How does a binder grip a surface where small, greasy patches sit among exposed backbone and charged loops? That is the problem at this site on serine O-acetyltransferase from Alteromonadales, and the binder tackling it is a nanobody. Every structure and effect described here comes from prediction, with no binding measured.

The target sequence: MKKESSVIRLYRLANYFYRKDYKGIARVLTRVLRLLFSAEIPASCYLGCGVELKHGGLGIVLHDNLQVGENTVIYQNVTIGGREQHGTPKIGKGVYIGAGACILGNVIVGDGARIGASSVVLKDVVEGTTVVGNPARQVEK

The starting nanobody: QVQLQESGGGLVQAGGSLRLSCAVSGITFSRLIMYWYRQAPGKQRELVAIITKNGKPGYADSAKGRFTISRDNTKNTVYLQMDNLKPEDTAVYYCNAYRRSSSYWGQGTQVTVSS

The predicted pose of the binder on its target:
């Protein structure tokens, strides 16, 4: 396994205590993470092996219980949050999420998808495809 | 108790402008994702605009290029500037706040665009 960044290692520690039902400790570690990295990464998230948060996770805001598949790369200032349906996005494996992108609501982002910088994703993204824009649209080959 | 209060609706001629406001109380405004929706008579409620806690706006196709969403965290208020209004924009406009899987709605403000 490649050496994980400091932000990911701190998240993994917070997640460990969260899963062991030491929620007070997990909350403290998550607060430390926010102070050190300026990132909101809930201990309840499921970030797969090899997930990268670029630029130390700067400005990244993730939803509670977010599932992110292995080897997905998330650039700075990305927001992954909920919309009126009380659902969270599900992010597949090997996904690329460009800087400043927003993924909002009960959205499935398929494996290998690429989300362009500053894009606003409000609908499912087919695996292996690239979407850009506000609102995001699939780019033709 | 969380309260969202829309204002700024009214009657305007086509091509005109309106600015809607939504004041939020009873919850930490800076942590909210804010939305504007609208519902015309006999139609389903539709998304108009989104603004994240960091101020990143997003728009539905019907609004892009004509409407501008903004927020002022010091006044706990989100705004919708609507320009070049068309009769098709006639609807009740609703403010919506989202936090931690909870969704809060305002009462709505009527916007009527005449020919």
């Amino acid at each position: 396994m490649k050496k994980e960044s400091s932000v990911i290692r701190l998240y993994r520690l917070a997640n460990y205590f969260y899963r062991k039902d030491y929620k007070g400790i997990a909350r403290v570690l998550t607060r430390v993470l926010r102070l050190l990295f300026s990132a909101e990464i809930p201990a309840s998230c499921y970030l797969g092996c090899g997930v990268e948060l670029k630029h130390g996770g700067l400005g990244i805001v993730l939803h509670d219980n977010l599932q992110v598949g292995e080897n997905t790369v998330i650039y700075q200032n990305v927001t992954i949050g909920g919309r009126e349906q009380h659902g969270t996005p599900k992010i597949g494996k090997g996904v690329y999420i460009g800087a400043g992108a927003c993924i909002l609501g009960n959205v499935i982002v398929g494996d290998g998808a690429r989300i362009g910088a500053s894009s606003v994703v409000l609908k499912d993204v087919v695996e292996g495809t690239t979407v850009v824009g506000n609102p995001a649209r699939q780019v033709e080959k | 108790q969380v309260q969202l209060q829309e204002s700024g609706g009214g009657l305007v001629q086509a091509g005109g402008s309106l600015r809607l406001s939504c004041a939020v109380s009873g919850i930490t405004f800076s942590r909210l994702i804010m939305y504007w929706y609208r519902q015309a008579p006999g139609k389903q409620r539709e998304l108009v605009a989104i603004i994240t806690k960091n101020g990143k706006p997003g728009y539905a196709d019907s609004a892009k290029g004509r409407f501008t969403i903004s927020r002022d965290n010091t006044k706990n208020t989100v705004y919708l500037q609507m320009d070049n209004l068309k009769p098709e924009d006639t609807a009740v406009y609703y403010c919506n706040a989202y936090r931690r899987s909870s969704s809060y709605w305002g009462q709505g403000t009527q916007v009527t665009v005449s020919s």

Residues are numbered sequentially along each chain, not by an antibody scheme. Each variant is built on the current lead, the best design so far, and compared with it.

## Serine at 98

What does Y98S do in CDR3? Predicted affinity decreases, and the starting design remains the current lead. The binder's Tyr98 hydrogen-bonds to target His63 and rests against His63, Gly82 and Arg83. Serine keeps a hydroxyl but lacks the ring's reach and surface, which may be why the variant cannot be placed reliably.

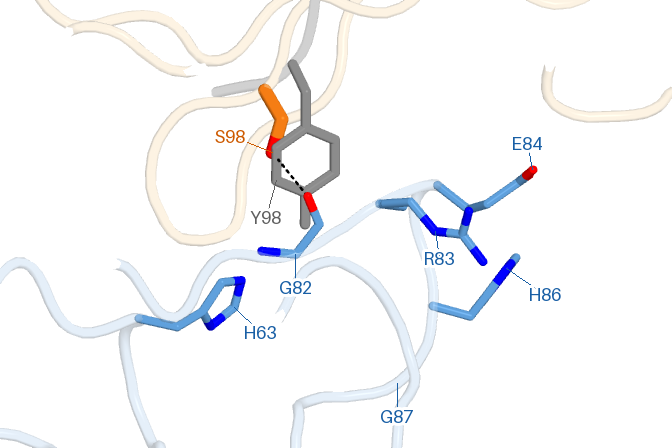
Y98S near target His63, Gly82 and Arg83, with the old side chain gray, the new one orange and target residues blue. In every panel, a dashed line is a polar contact in that particular model; only those that persist from model to model count as bonds in the text.

## Leucine at 33

Does I33L, a change of shape in CDR1, matter? Yes: predicted affinity is higher, and the edit is kept. Isoleucine only grazes Gly81 and Leu104 on the target's strands, whereas leucine settles against both. Branching one carbon farther out probably puts its bulk closer to that surface. The binder's Arg45 also gains a salt bridge to target Glu84.

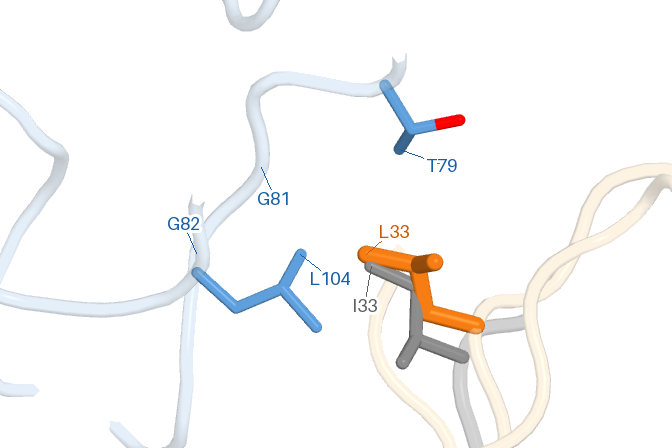
I33L beside target Gly81 and Leu104.

## Glutamine at 56

What happens when K56Q removes a charge from CDR2? The modelled interaction gets stronger, and the edit joins the current lead. Lysine lies against target Cys102 and Ser118 and hydrogen-bonds to the Ser118 backbone. In this model glutamine retains only the Cys102 contact, so the contacts do not explain the gain. A neutral amide may be cheaper to bury.

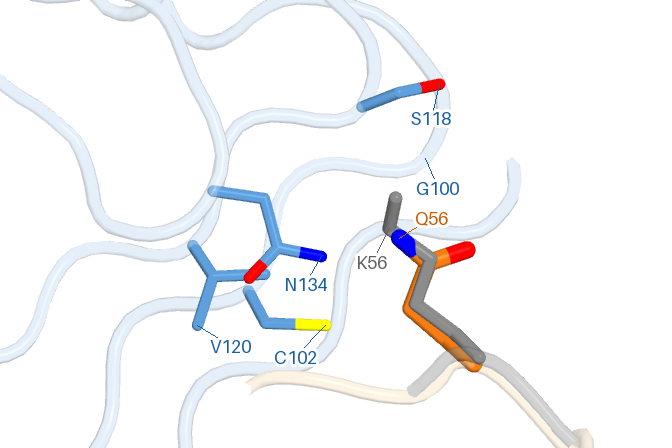
K56Q with target Cys102 and Ser118.

## Glutamine at 54

How does N54Q, a longer amide in CDR2, fare? Predicted affinity is about the same, so Asn54 stays. Glutamine preserves the hydrogen bond to the target's Gly59 backbone and adds one to Thr79. Meanwhile the binder's Arg100 loses its salt bridge to target Asp64, perhaps offsetting that addition.

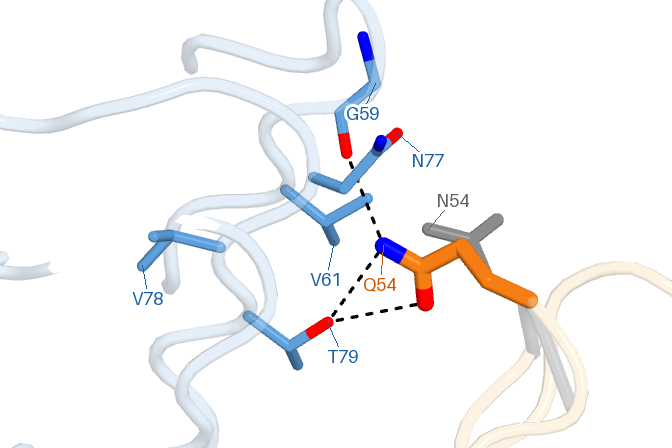
N54Q near target Gly59 and Thr79.

## Arginine at 33

What comes of L33R? Predicted affinity is far lower, and the edit is dropped. The binder's leucine sits against target Leu104, while the arginine variant finds no dependable binding position. A long, charged side chain probably suits this nonpolar spot poorly.

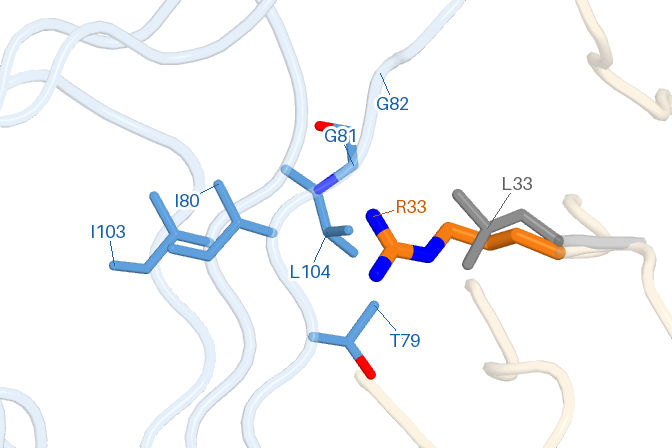
L33R laid onto the earlier pose, near target Gly81 and Leu104.

## Lysine at 98

And Y98K? This variant is far inferior by the score, so tyrosine remains. In the current lead, the ring touches target His63, Gly82, Arg83 and Glu84, with a hydrogen bond to His63. With lysine, the complex is too uncertain to interpret. Length alone apparently cannot replace a flat ring.

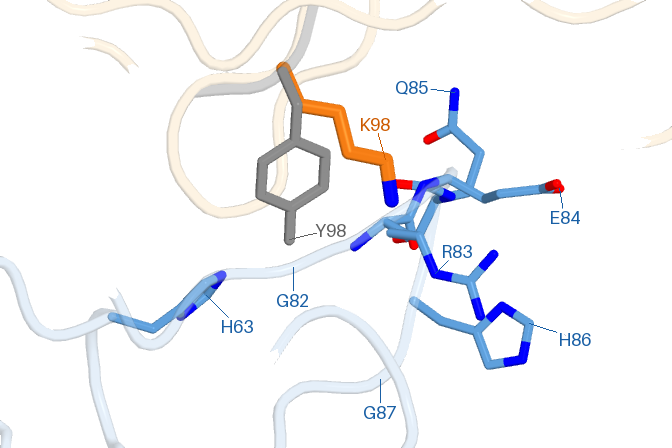
Y98K overlaid on the earlier pose, among target His63, Gly82, Arg83 and Glu84.

## Phenylalanine at 100

What is the effect of R100F in CDR3? The modelled interaction gets much weaker, and Arg100 is retained. The salt bridge to target Asp64 gives way to a ring lying against the same residue. Setting a nonpolar group beside a carboxylate is plausibly costly. The missing bridge may not be the whole cause, since N54Q loses it with little effect.

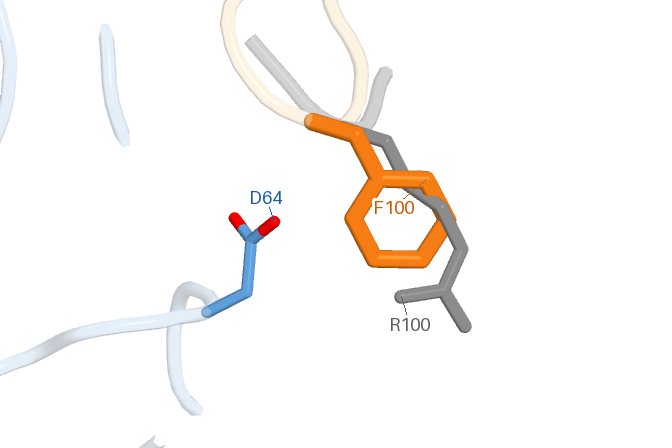
R100F next to target Asp64.

## Valine at 52

How does the target respond to T52V in CDR2? Predicted affinity increases, and Val52 is carried forward. Threonine contacts target Thr79, while valine reaches Cys102 and Leu104 as well. The side chains have nearly the same shape, so trading a hydroxyl for a methyl probably just matches this hydrophobic patch better. The binder's Ile50 also picks up target Val120.

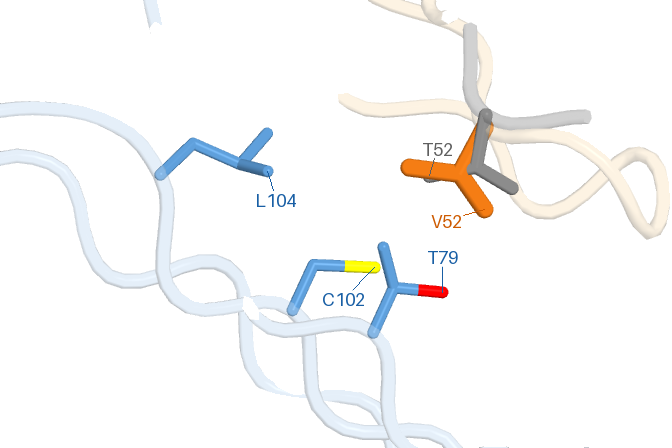
T52V against target Thr79, Cys102 and Leu104.

## Alanine at 102

Does S102A in the binder's CDR3 make a difference? Predicted affinity hardly moves, and the current lead stands. Neither serine nor alanine holds a consistent contact with the target, so the hydroxyl seems to have no interface job.

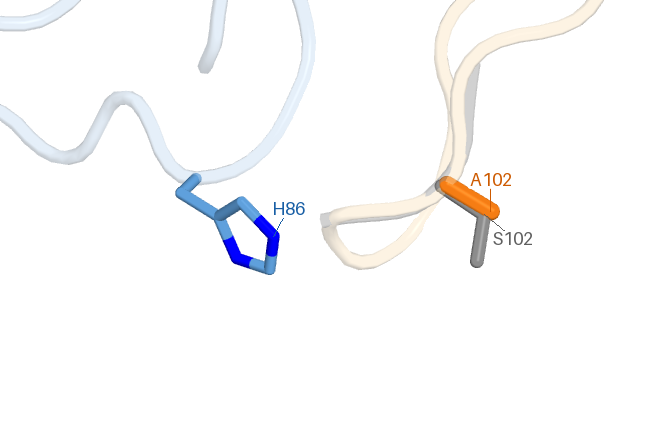
S102A near target His86.

## Glutamate at 98

Where does Y98E leave the design? The edit is computed to be highly unfavorable and is discarded. Target Arg83 might look like a partner for an acid, yet no trustworthy arrangement emerges. As with serine and lysine, the likely problem is losing tyrosine's packing against His63, Gly82 and Arg83 and its hydrogen bond to His63.

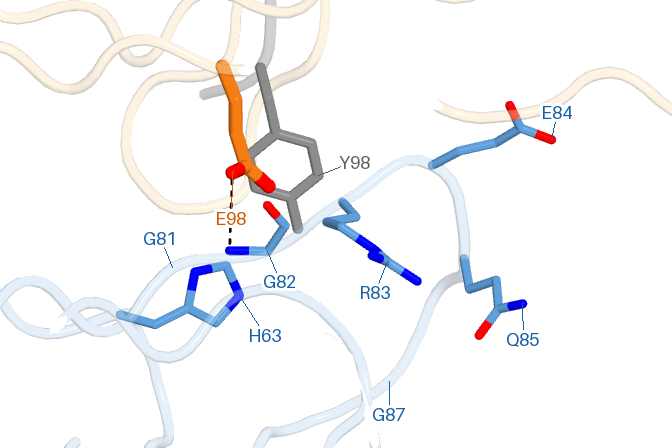
Y98E near target His63, Gly82 and Arg83.

## Valine at 54

What about N54V? Predicted affinity is lower, so asparagine stays. Here the binder's Asn54 just brushes target Asn77, and valine makes no lasting contact. Elsewhere, binder Lys53 loses its salt bridge to target Glu40 as Arg99 gains one, and binder Gln56 loses a hydrogen bond to the target's Ser118 backbone, present in this model of the current lead. Valine may unsettle CDR2 in a way that the two amides do not.

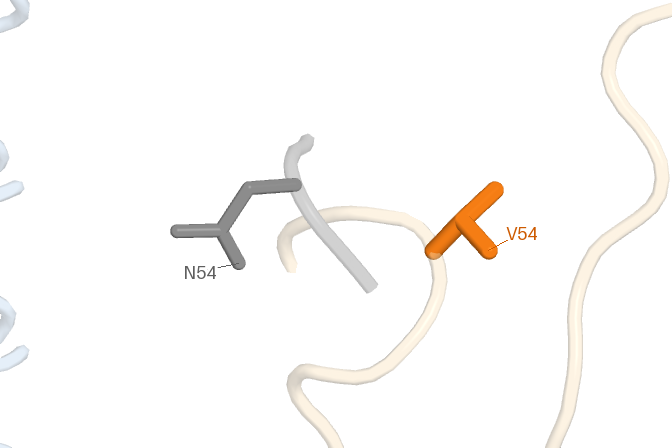
N54V with the old binder laid onto the new pose and no target residue close enough to draw.

## Glycine at 102

Does removing a binder side chain with S102G register? The modelled interaction is essentially unchanged, and the edit is not adopted. Like serine, glycine has no regular partner on the target, and any added flexibility appears to matter little.

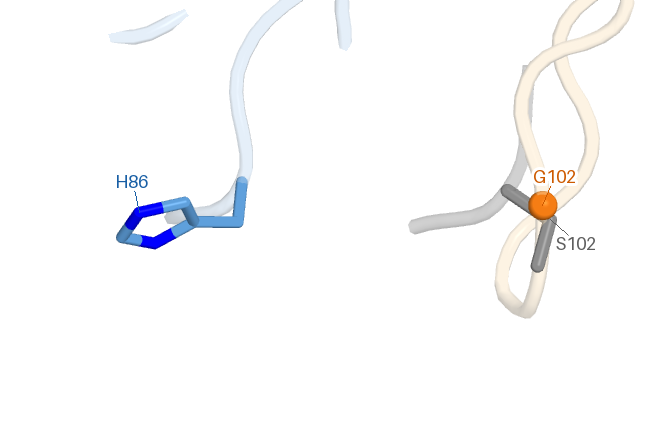
S102G near target His86.

## Phenylalanine at 35

What follows from Y35F in CDR1? Predicted affinity decreases sharply, and Tyr35 stays. The binder's tyrosine leans on target Arg83 and hydrogen-bonds to the Gly82 backbone. Phenylalanine lacks only the hydroxyl, yet the nanobody's placement becomes uncertain, suggesting that this bond helps anchor it.

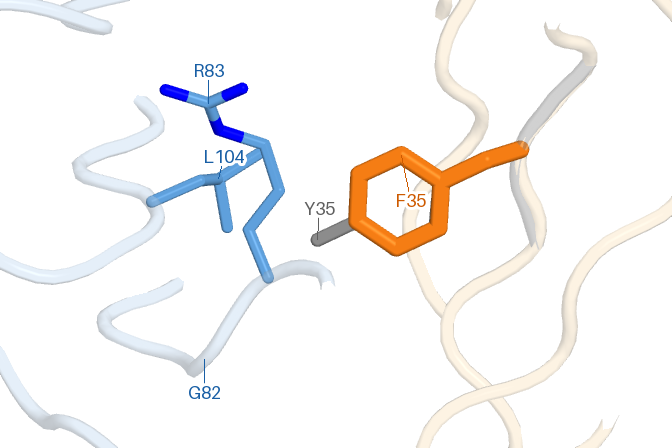
Y35F superimposed on the earlier pose, by target Gly82 and Arg83.

## Aspartate at 102

Does the negative charge of S102D change anything? The variant is roughly level by the score, so the binder keeps serine. Aspartate likewise forms no stable target contact. The binder's framework residue Leu47 gains contact with target Arg83, without evident benefit.

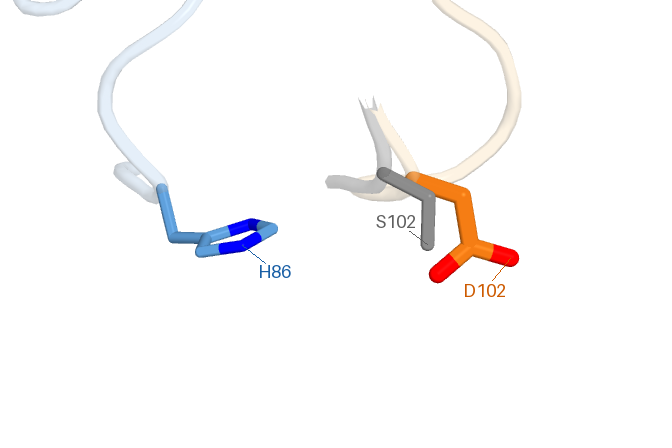
S102D near target His86.

## Histidine at 53

How does K53H play out in CDR2? The edit is computed to be favorable and enters the current lead. Lysine forms a salt bridge with target Glu40 and touches Val61, whereas histidine lies against Val61 and Thr79. Binder Arg99 takes over the Glu40 bridge, and Leu47 meets target Arg83. The ring probably adds useful packing while the acid still has a partner.

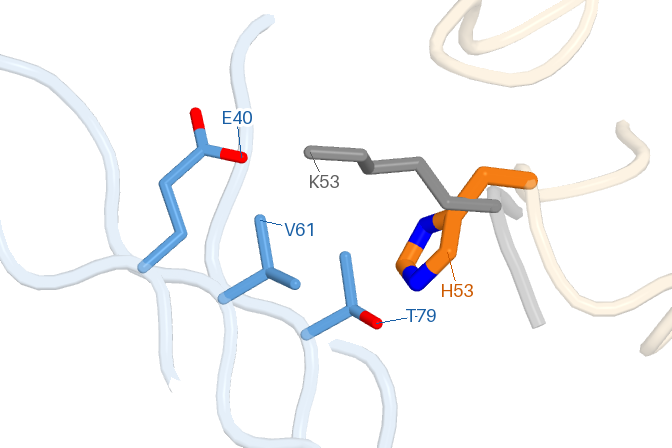
K53H with target Glu40, Val61 and Thr79.

## Position 35 alongside His53

How does Y35F behave with the binder's His53 in place? The modelled interaction again gets much weaker, and tyrosine is kept. Phenylalanine still rests on target Arg83, but the hydrogen bond to Gly82 is gone. Binder Leu33 and Tyr37 lose contact with target Gly81 and Glu84, respectively, and binder Ile50 swaps target Val120 for Leu122. The hydroxyl seems to hold the surrounding interface in register.

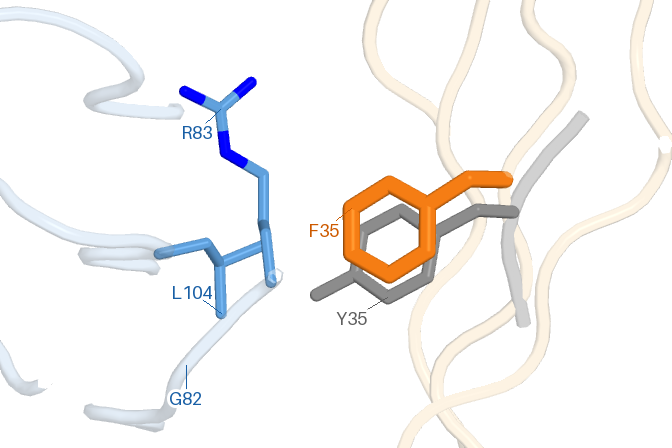
Y35F beside target Gly82 and Arg83.

## Lysine at 33

What does L33K bring? Predicted affinity is much lower, leaving the current lead intact. The binder's leucine nestles against target Gly81, and the lysine variant yields no convincing complex. As with arginine, burying a positive charge here is the likely difficulty.

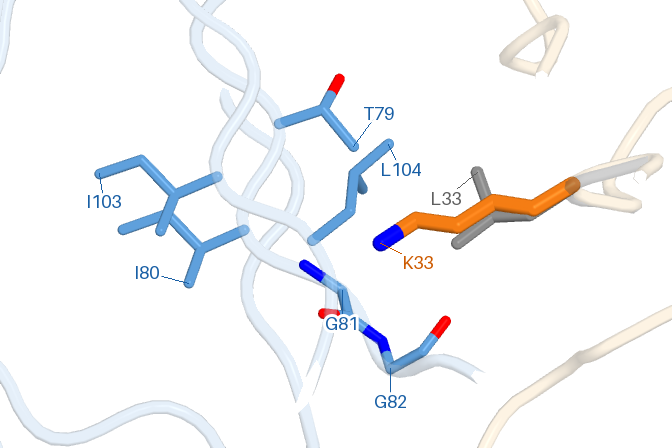
L33K laid onto the earlier pose, near target Gly81 and Leu104.

## What this target wants

The best design carries I33L, T52V, K53H and K56Q. Its predicted affinity is far higher than the starting nanobody's, with moderate confidence in the modelled interface.

Its sequence: QVQLQESGGGLVQAGGSLRLSCAVSGITFSRLLMYWYRQAPGKQRELVAIIVHNGQPGYADSAKGRFTISRDNTKNTVYLQMDNLKPEDTAVYYCNAYRRSSSYWGQGTQVTVSS

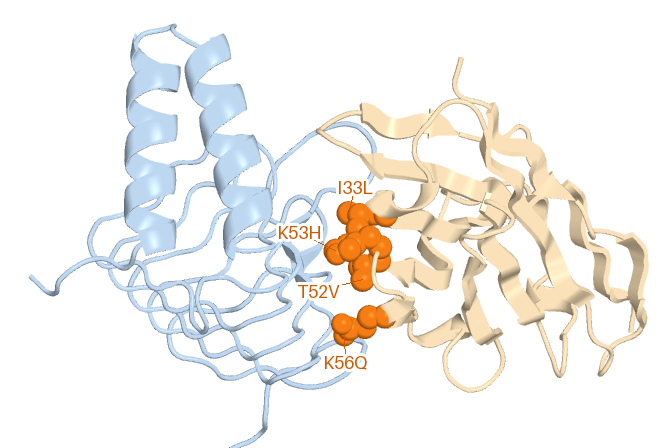
The whole complex, with the target pale blue, the binder pale orange and side chains that differ from the start as orange spheres.

The predictions favor tyrosine at binder positions 35 and 98, which hydrogen-bond to the target's Gly82 backbone and His63, respectively, and both lie against Arg83. They favor well-fitted nonpolar side chains over the target's strands: Leu33 at Gly81, and Val52 at Cys102 and Leu104. Nearby, histidine suits binder position 53 and neutral glutamine suits 56. Arginine is preferred to phenylalanine at 100, although its bridge to target Asp64 comes and goes. Binder position 54 accepts either amide, and 102 tolerates every small residue tried.

Other contacts are present but untested by edits. Binder Pro57, Tyr59 and Lys64 hydrogen-bond with target Asn134, binder Asp61 and Arg99 pair with target Arg137 and Glu40, and binder Tyr37, Leu47 and Ile50 add packing.

The predictions disfavor positive charge at binder position 33, valine at 54, removing the hydroxyl at 35, and trading the ring at 98 for a small or charged side chain.